# Nanobody variants against a DUF5615 protein

The target is a bacterial DUF5615 domain-containing protein.

Target sequence: MRFLLDNDMPDVVARVLVEAGHEVMLLRNVLPKKSVDSAVLDYATANALLLITCNRDDFIPLASTRAHSGLIILIRRRSRILECAKLLRLLESAGDSGLAGNINFA

Starting nanobody, numbered sequentially along the chain: EVQLVESGGGVVQPGGSLRLSCAASGFTGKIQEGYWYRQAAGIERELIASISYRGVTLYVDSVKGRFTISRDNSENTMYLQMNSLRAEDTGLYYCAADFLGDISDLDYWGQGTLVTVSS

Computed backbone of the complex, before any changes:
Amino acid sequence: MRFLLDNDMPDVVARVLVEAGHEVMLLRNVLPKKSVDSAVLDYATANALLLITCNRDDFIPLASTRAHSGLIILIRRRSRILECAKLLRLLESAGDSGLAGNINFA
Amino acid sequence: EVQLVESGGGVVQPGGSLRLSCAASGFTGKIQEGYWYRQAAGIERELIASISYRGVTLYVDSVKGRFTISRDNSENTMYLQMNSLRAEDTGLYYCAADFLGDISDLDYWGQGTLVTVSS
């Protein structure tokens, strides 16, 4: 699968996804720092990327009013490894069809 | 009823090895995501390793390189191979899992197996 990681994602999330065989793009490498959230979601959509963010308050309303390729809200947890484990669980249970164009939580 | 049963705990000297097993009992689906936690006295239970259905493994830094999580999907069982054990590895070890096709969000837990590392 192909992902765009929001700037608030820990580096370990990117590493875990790459080690699991996924393609990962970091927002800081593809858009200016001050890009508005709608531009971020539109970039992900234009490039067929699943957007991963902790920022549900900003992105869920945007995803509700525009087309998108999929949004994953990463729930903050007591440990970084548990966050990664629950993300991997979501990817395996939902698959491409459950994730594409949908809002999911990990 | 779904139960996870740990085994393989015991007393071992520093530098030694133990292999923990976690078997799902009852008529359940297959383990989807598997976890090992440990709890030392006076400390909160901590996740130390996980394994996905497709075999992707994650470890906390304190056990990486010494512990190996694995699974045998045909036996619906997962394992924790613990090498180069240290006194700070002493604690109660729990397995936990969720299951393929289970619509609940709940993880299922074992009762724990005690590991003691002492000379």

All structures and outcomes here are computed predictions, with nothing measured in a laboratory.

## Trial 1: glutamate in place of Asp107

Q: Binder Asp107, in CDR3, forms a salt bridge with target Lys86. Does glutamate here leave binding intact?

A: Yes, and predicted binding improves. Glu107 keeps the bridge and also rests against Lys86, probably thanks to its longer reach. Binder Gln32 and Asp102 gain hydrogen bonds to target Arg89. This variant becomes the current lead.

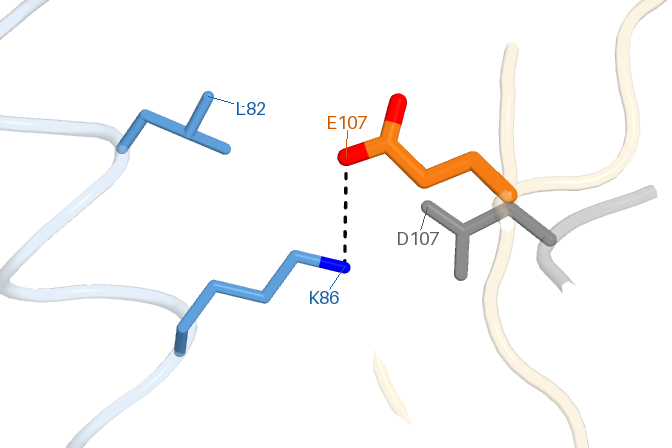
Glutamate in place of Asp107, with the old side chain gray, the new one orange, and target Leu82 and Lys86 blue. These views use one predicted model apiece and draw its polar contacts as dashes; the text counts only contacts that most of the models share.

## Trial 2: tyrosine in place of Ser52

Q: Binder Ser52, in CDR2, hydrogen-bonds to target Glu92. Does tyrosine strengthen or weaken the complex?

A: It greatly weakens the predicted complex. No reliable binding arrangement emerges, perhaps because the ring needs more room than this spot offers.

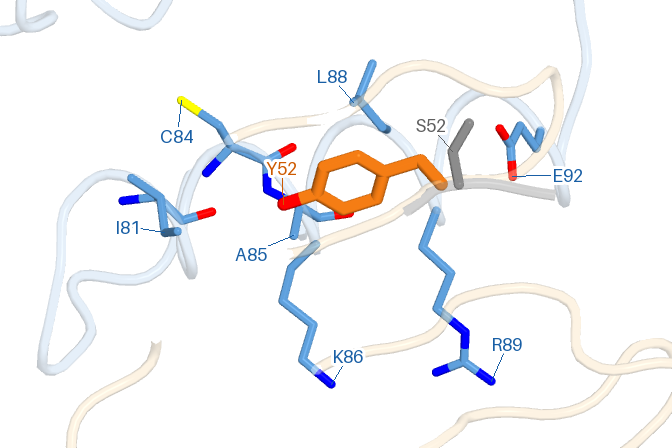
Tyrosine in place of Ser52, laid onto the earlier design's pose near target Ala85, Leu88 and Glu92.

## Trial 3: isoleucine in place of Val56

Q: Binder Val56, in CDR2, sits against target Leu88. What is the verdict on isoleucine?

A: Favourable; predicted binding goes up. Ile56 reaches target Glu19 and Ala20 as well as Leu88, so its extra carbon plausibly fills space beside these helical residues. Binder Ser52 loses its hydrogen bond, yet this variant becomes the current lead.

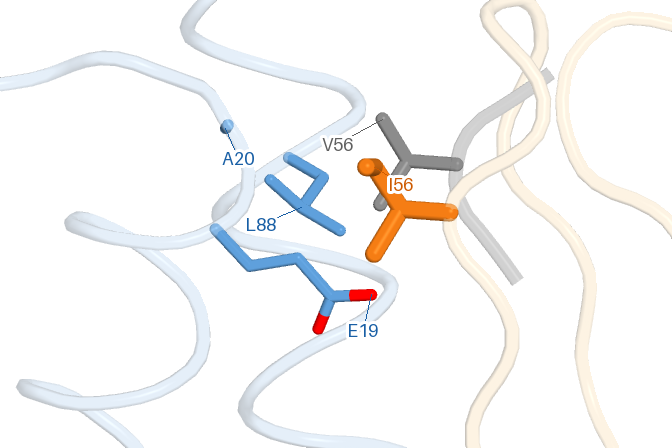
Isoleucine in place of Val56, with target Glu19, Ala20 and Leu88.

## Trial 4: threonine in place of Asp98

Q: Binder Asp98, in CDR3, forms salt bridges with target Lys86 and Arg89. With threonine, does the binder attach better?

A: No, it is predicted to attach far less well. Thr98 still touches Arg89, but both bridges vanish, suggesting that this basic patch needs a negative partner here.

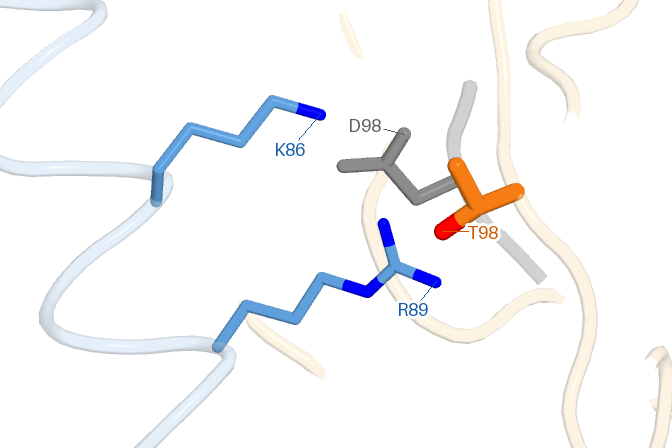
Threonine in place of Asp98, with target Lys86 and Arg89.

## Trial 5: tryptophan in place of Asp98

Q: The current lead retains Asp98, paired with target Lys86 and Arg89. Is tryptophan beneficial for engaging the target?

A: No, it is predicted to be highly detrimental. The binder cannot be placed with confidence, and lost charge and added bulk may both contribute.

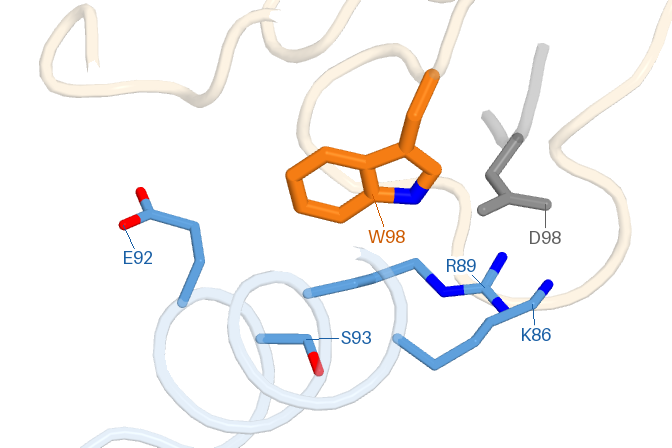
Tryptophan in place of Asp98, with target Lys86, Arg89, Glu92 and Ser93.

## Trial 6: tryptophan in place of Glu107

Q: Binder Glu107 makes a salt bridge with target Lys86. Does tryptophan leave binding intact?

A: No, it severely impairs predicted binding. There is no dependable structure to inspect, but the large, rigid ring may fit poorly beside target Leu82 and Lys86.

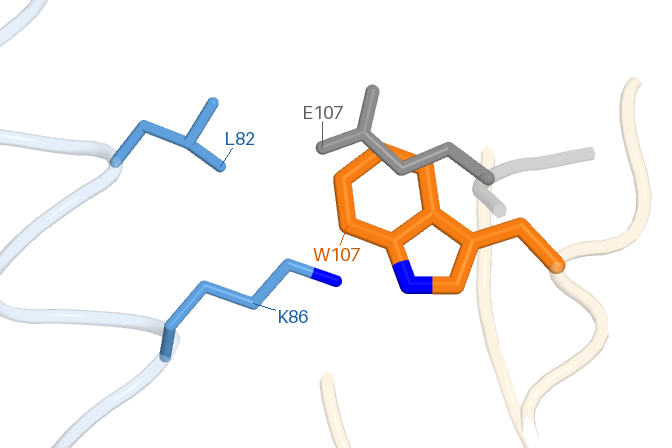
Tryptophan in place of Glu107, with target Leu82 and Lys86.

## Trial 7: tyrosine in place of Ser52, alongside Ile56

Q: Binder Ser52 now lies against target Leu88. Does tyrosine strengthen or weaken the complex in this setting?

A: It again sharply weakens the modelled complex and leaves the binder's placement uncertain. Having isoleucine at 56 apparently does nothing to accommodate the ring.

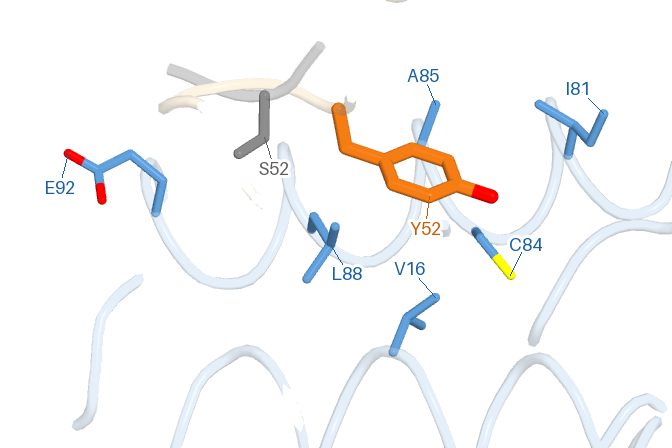
Tyrosine in place of Ser52, with target Ala85, Leu88 and Glu92 among the residues drawn.

## Trial 8: arginine in place of Ser52

Q: Binder Ser52 touches target Leu88, near the acidic Glu92. What is the verdict on positively charged arginine?

A: Unfavourable; predicted binding falls steeply, and no convincing complex forms. Arginine could in principle pair with Glu92, but its size probably outweighs that attraction.

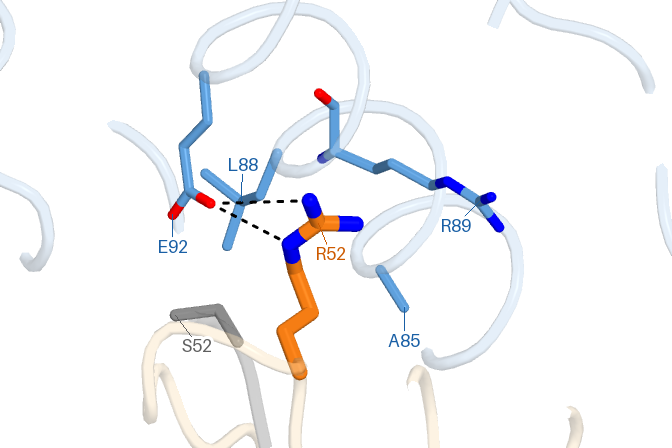
Arginine in place of Ser52, with target Ala85, Leu88, Arg89 and Glu92.

## Trial 9: threonine in place of Ile56

Q: Binder Ile56 contacts target Glu19, Ala20 and Leu88. Does the binder attach better with threonine?

A: No, it is expected to attach much less well. Thr56 keeps only Leu88. Its shorter reach and polar hydroxyl likely suit this largely nonpolar patch poorly, and hydrogen bonds regained by binder Tyr35 and Ser52 do not compensate.

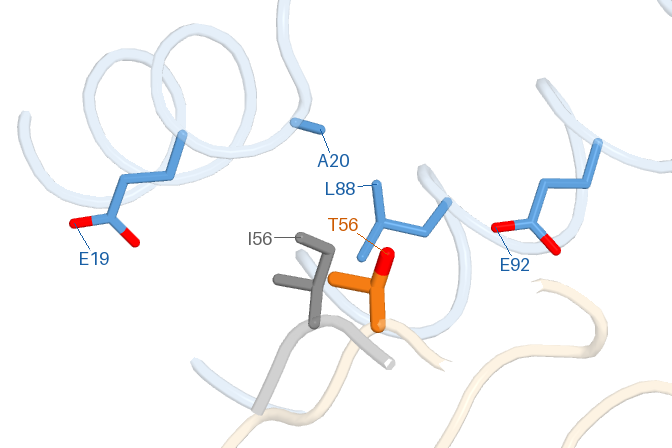
Threonine in place of Ile56, with target Glu19, Ala20, Leu88 and Glu92.

## Trial 10: arginine in place of Ser50, threonine in place of Asp98

Q: Binder Ser50, in CDR2, grazes target Ile81 and Ala85, while binder Asp98 bridges target Lys86 and Arg89. Are these mutations beneficial together?

A: No, they are predicted to be strongly detrimental, yielding no trustworthy arrangement. Thr98 was already very costly alone, so the effect of Arg50 is unclear.

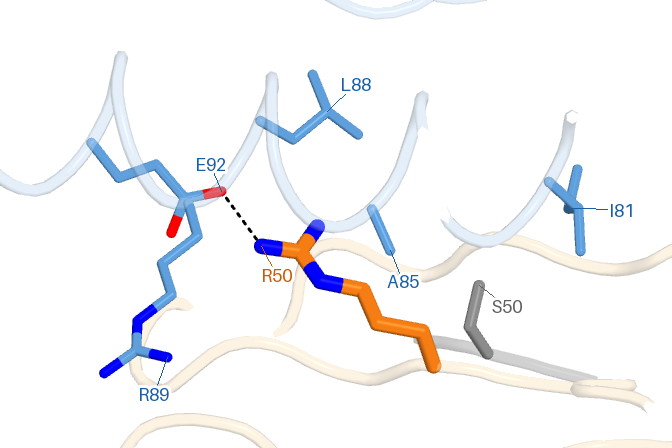
Arginine in place of Ser50, with target Ile81, Ala85, Leu88, Arg89 and Glu92.

## Trial 11: proline in place of Ser52

Q: Binder Ser52 rests on target Leu88. Does proline leave binding intact?

A: No, it impairs predicted binding. Pro52 makes no consistent target contact, and binder Gln32 loses hydrogen bonds, although binder Arg54 gains a salt bridge with target Glu92. Proline's compactness may explain why it costs less than tyrosine or arginine.

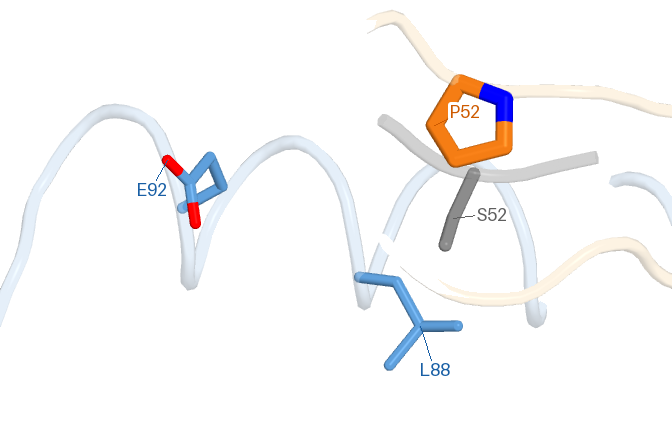
Proline in place of Ser52, with target Leu88 and Glu92.

## Trial 12: phenylalanine in place of Ser52

Q: The target residue that binder Ser52 touches, Leu88, is hydrophobic. Does phenylalanine strengthen or weaken the complex?

A: It weakens the predicted complex greatly, leaving no well-defined binding mode. With or without a hydroxyl, an aromatic ring seems too big here.

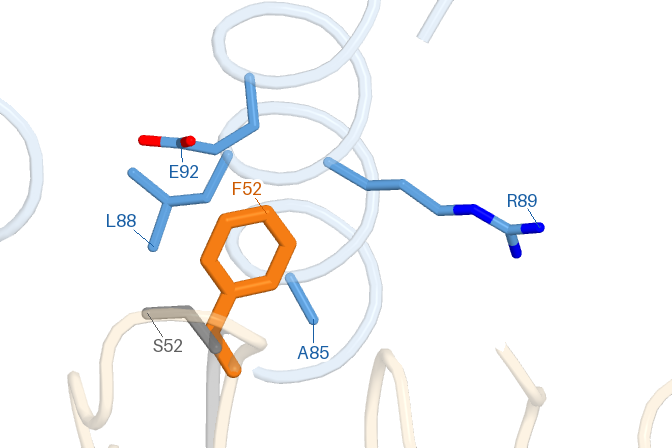
Phenylalanine in place of Ser52, with target Ala85, Leu88, Arg89 and Glu92.

## Trial 13: isoleucine in place of Glu33, methionine in place of Glu107

Q: Binder Glu33, in CDR1, touches target Arg89 and sits near the like-charged target Glu92. Binder Glu107 pairs with target Lys86. What is the verdict on both mutations?

A: Favourable; predicted binding rises. Ile33 keeps the Arg89 contact, Met107 only brushes target Leu82 and Lys86, and binder Ser52 regains its hydrogen bond to Glu92. Relief of charge repulsion may outweigh the lost salt bridge, though neither mutation is tested alone. Both join Ile56 in the current lead.

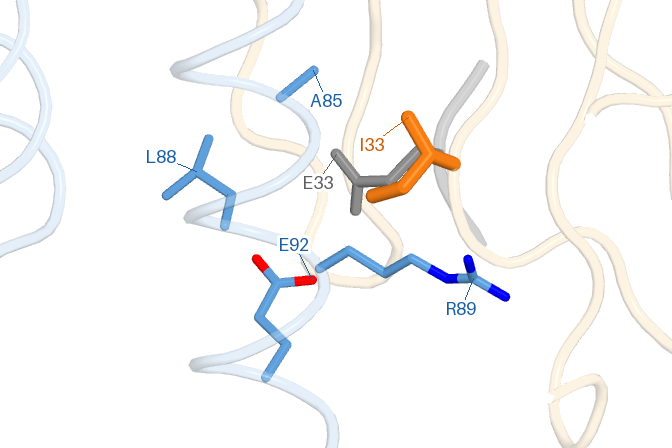
Isoleucine in place of Glu33, with target Ala85, Leu88, Arg89 and Glu92.

## Trial 14: asparagine in place of Gln32, serine in place of Arg54

Q: Binder Gln32, in CDR1, hydrogen-bonds to target Arg89. Binder Arg54, in CDR2, touches target Glu92 and makes a backbone hydrogen bond to it. Does the binder attach better after both mutations?

A: No, predicted attachment is about as before. Asn32 bonds to the Arg89 backbone and touches Glu92, while Ser54 has no lasting contact. Gains and losses may cancel, and neither mutation is kept.

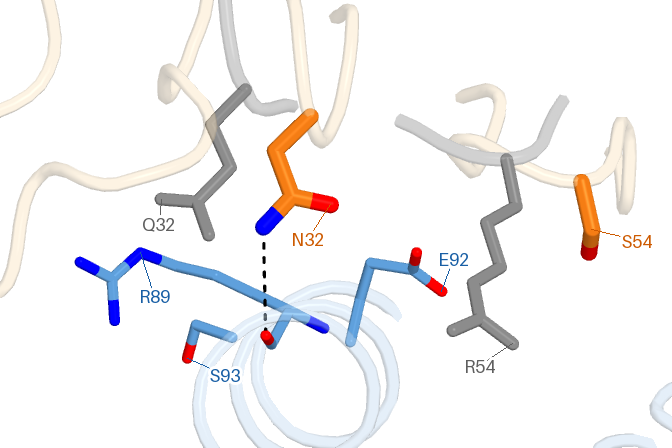
Asparagine in place of Gln32 and serine in place of Arg54, with target Arg89, Glu92 and Ser93.

## Trial 15: phenylalanine in place of Tyr35

Q: Binder Tyr35, in CDR1, leans on target Leu82. Is phenylalanine beneficial?

A: No, it is predicted to be detrimental. Phe35 adds contact with target Ala85, but binder Asp98 loses its bridge to target Lys86, and binder Phe99 and Asp102 lose backbone hydrogen bonds to target Arg89. The hydroxyl may support this polar network indirectly.

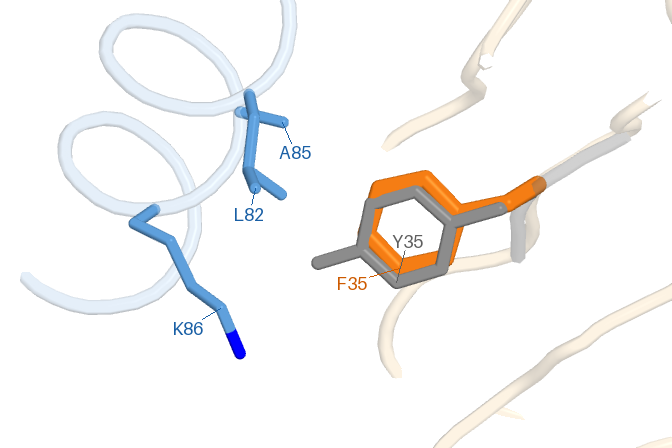
Phenylalanine in place of Tyr35, with target Leu82, Ala85 and Lys86.

## Trial 16: aspartate in place of Phe99

Q: Binder Phe99, in CDR3, makes a backbone hydrogen bond to target Arg89. Does aspartate leave binding intact?

A: Yes, predicted binding is essentially untouched. Asp99 scarcely meets Arg89, while binder Gln32 gains a bond to that residue's backbone. The ring apparently contributes little, and the mutation is not carried forward.

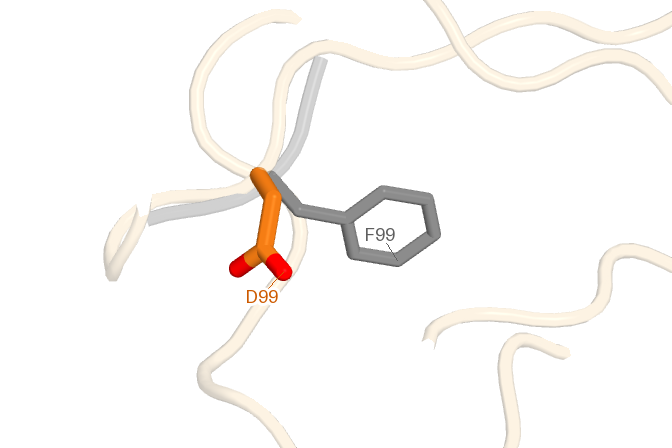
Aspartate in place of Phe99, with no target residue close enough to draw.

## Trial 17: phenylalanine in place of Tyr35, aspartate in place of Ser104

Q: Binder Tyr35 touches target Leu82, and binder Ser104, in CDR3, makes a backbone hydrogen bond to target Arg89. Do these mutations strengthen or weaken the complex?

A: They greatly weaken the predicted complex. Phe35 again adds target Ala85, Asp104 holds no stable contact, and binder Gln32 loses its bond to Arg89. The drop exceeds that for Phe35 alone, suggesting that Asp104 adds harm in this pairing, perhaps by disturbing the loop around Arg89.

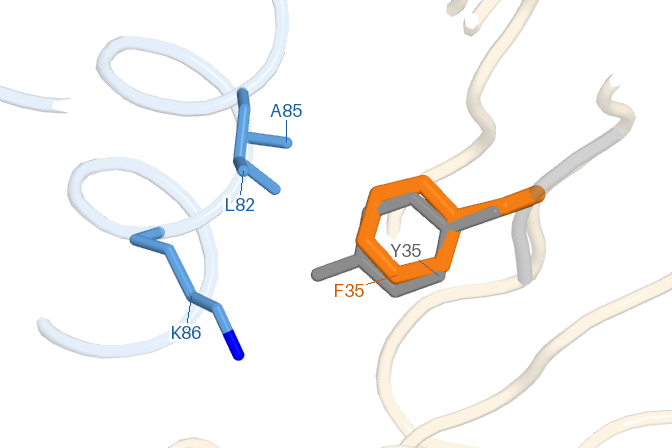
Phenylalanine in place of Tyr35 in the double variant, with target Leu82, Ala85 and Lys86.

## The final design

The best design comes from trial 13. It differs from the start by carrying Ile33, Ile56 and Met107, and is predicted to bind far better, with a confidently modelled interface.

Final sequence: EVQLVESGGGVVQPGGSLRLSCAASGFTGKIQIGYWYRQAAGIERELIASISYRGITLYVDSVKGRFTISRDNSENTMYLQMNSLRAEDTGLYYCAADFLGDISDLMYWGQGTLVTVSS

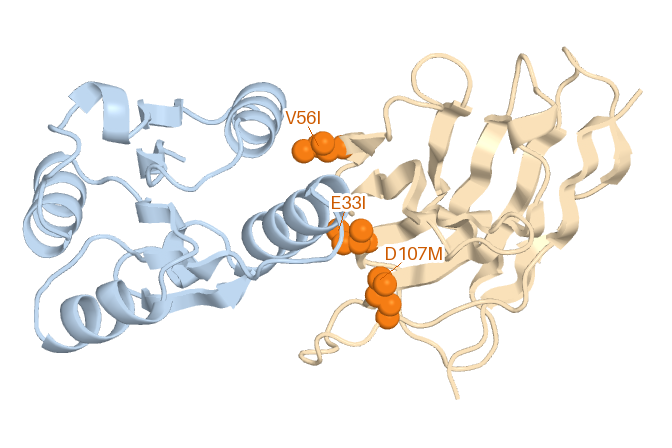
The whole final complex, with the target pale blue, the binder pale orange and side chains that differ from the start as orange spheres.

## What this target wants from a binder

The predictions favour a binder that combines nonpolar packing with charge pairing along the target helix spanning Ile81 to Ser93. Binder Leu47 and Leu58 cover the area around target Ile81, while binder Glu44 and Asp105 pair with target Arg78 and Arg77 respectively, though these positions are never varied.

Among the binder positions tested, the predictions favour aspartate at 98 facing target Lys86 and Arg89, hydrophobic isoleucine at 56 against target Ala20 and Leu88, a small serine at 52, and tyrosine with its hydroxyl at 35. Uncharged Ile33 and Met107 are favoured as a pair, and positions 32, 54 and 99 appear more tolerant.

The changes to avoid in the binder are bulk or proline at 52, loss of the acid at 98, threonine at 56, tryptophan at 107, and phenylalanine at 35, especially with aspartate at 104.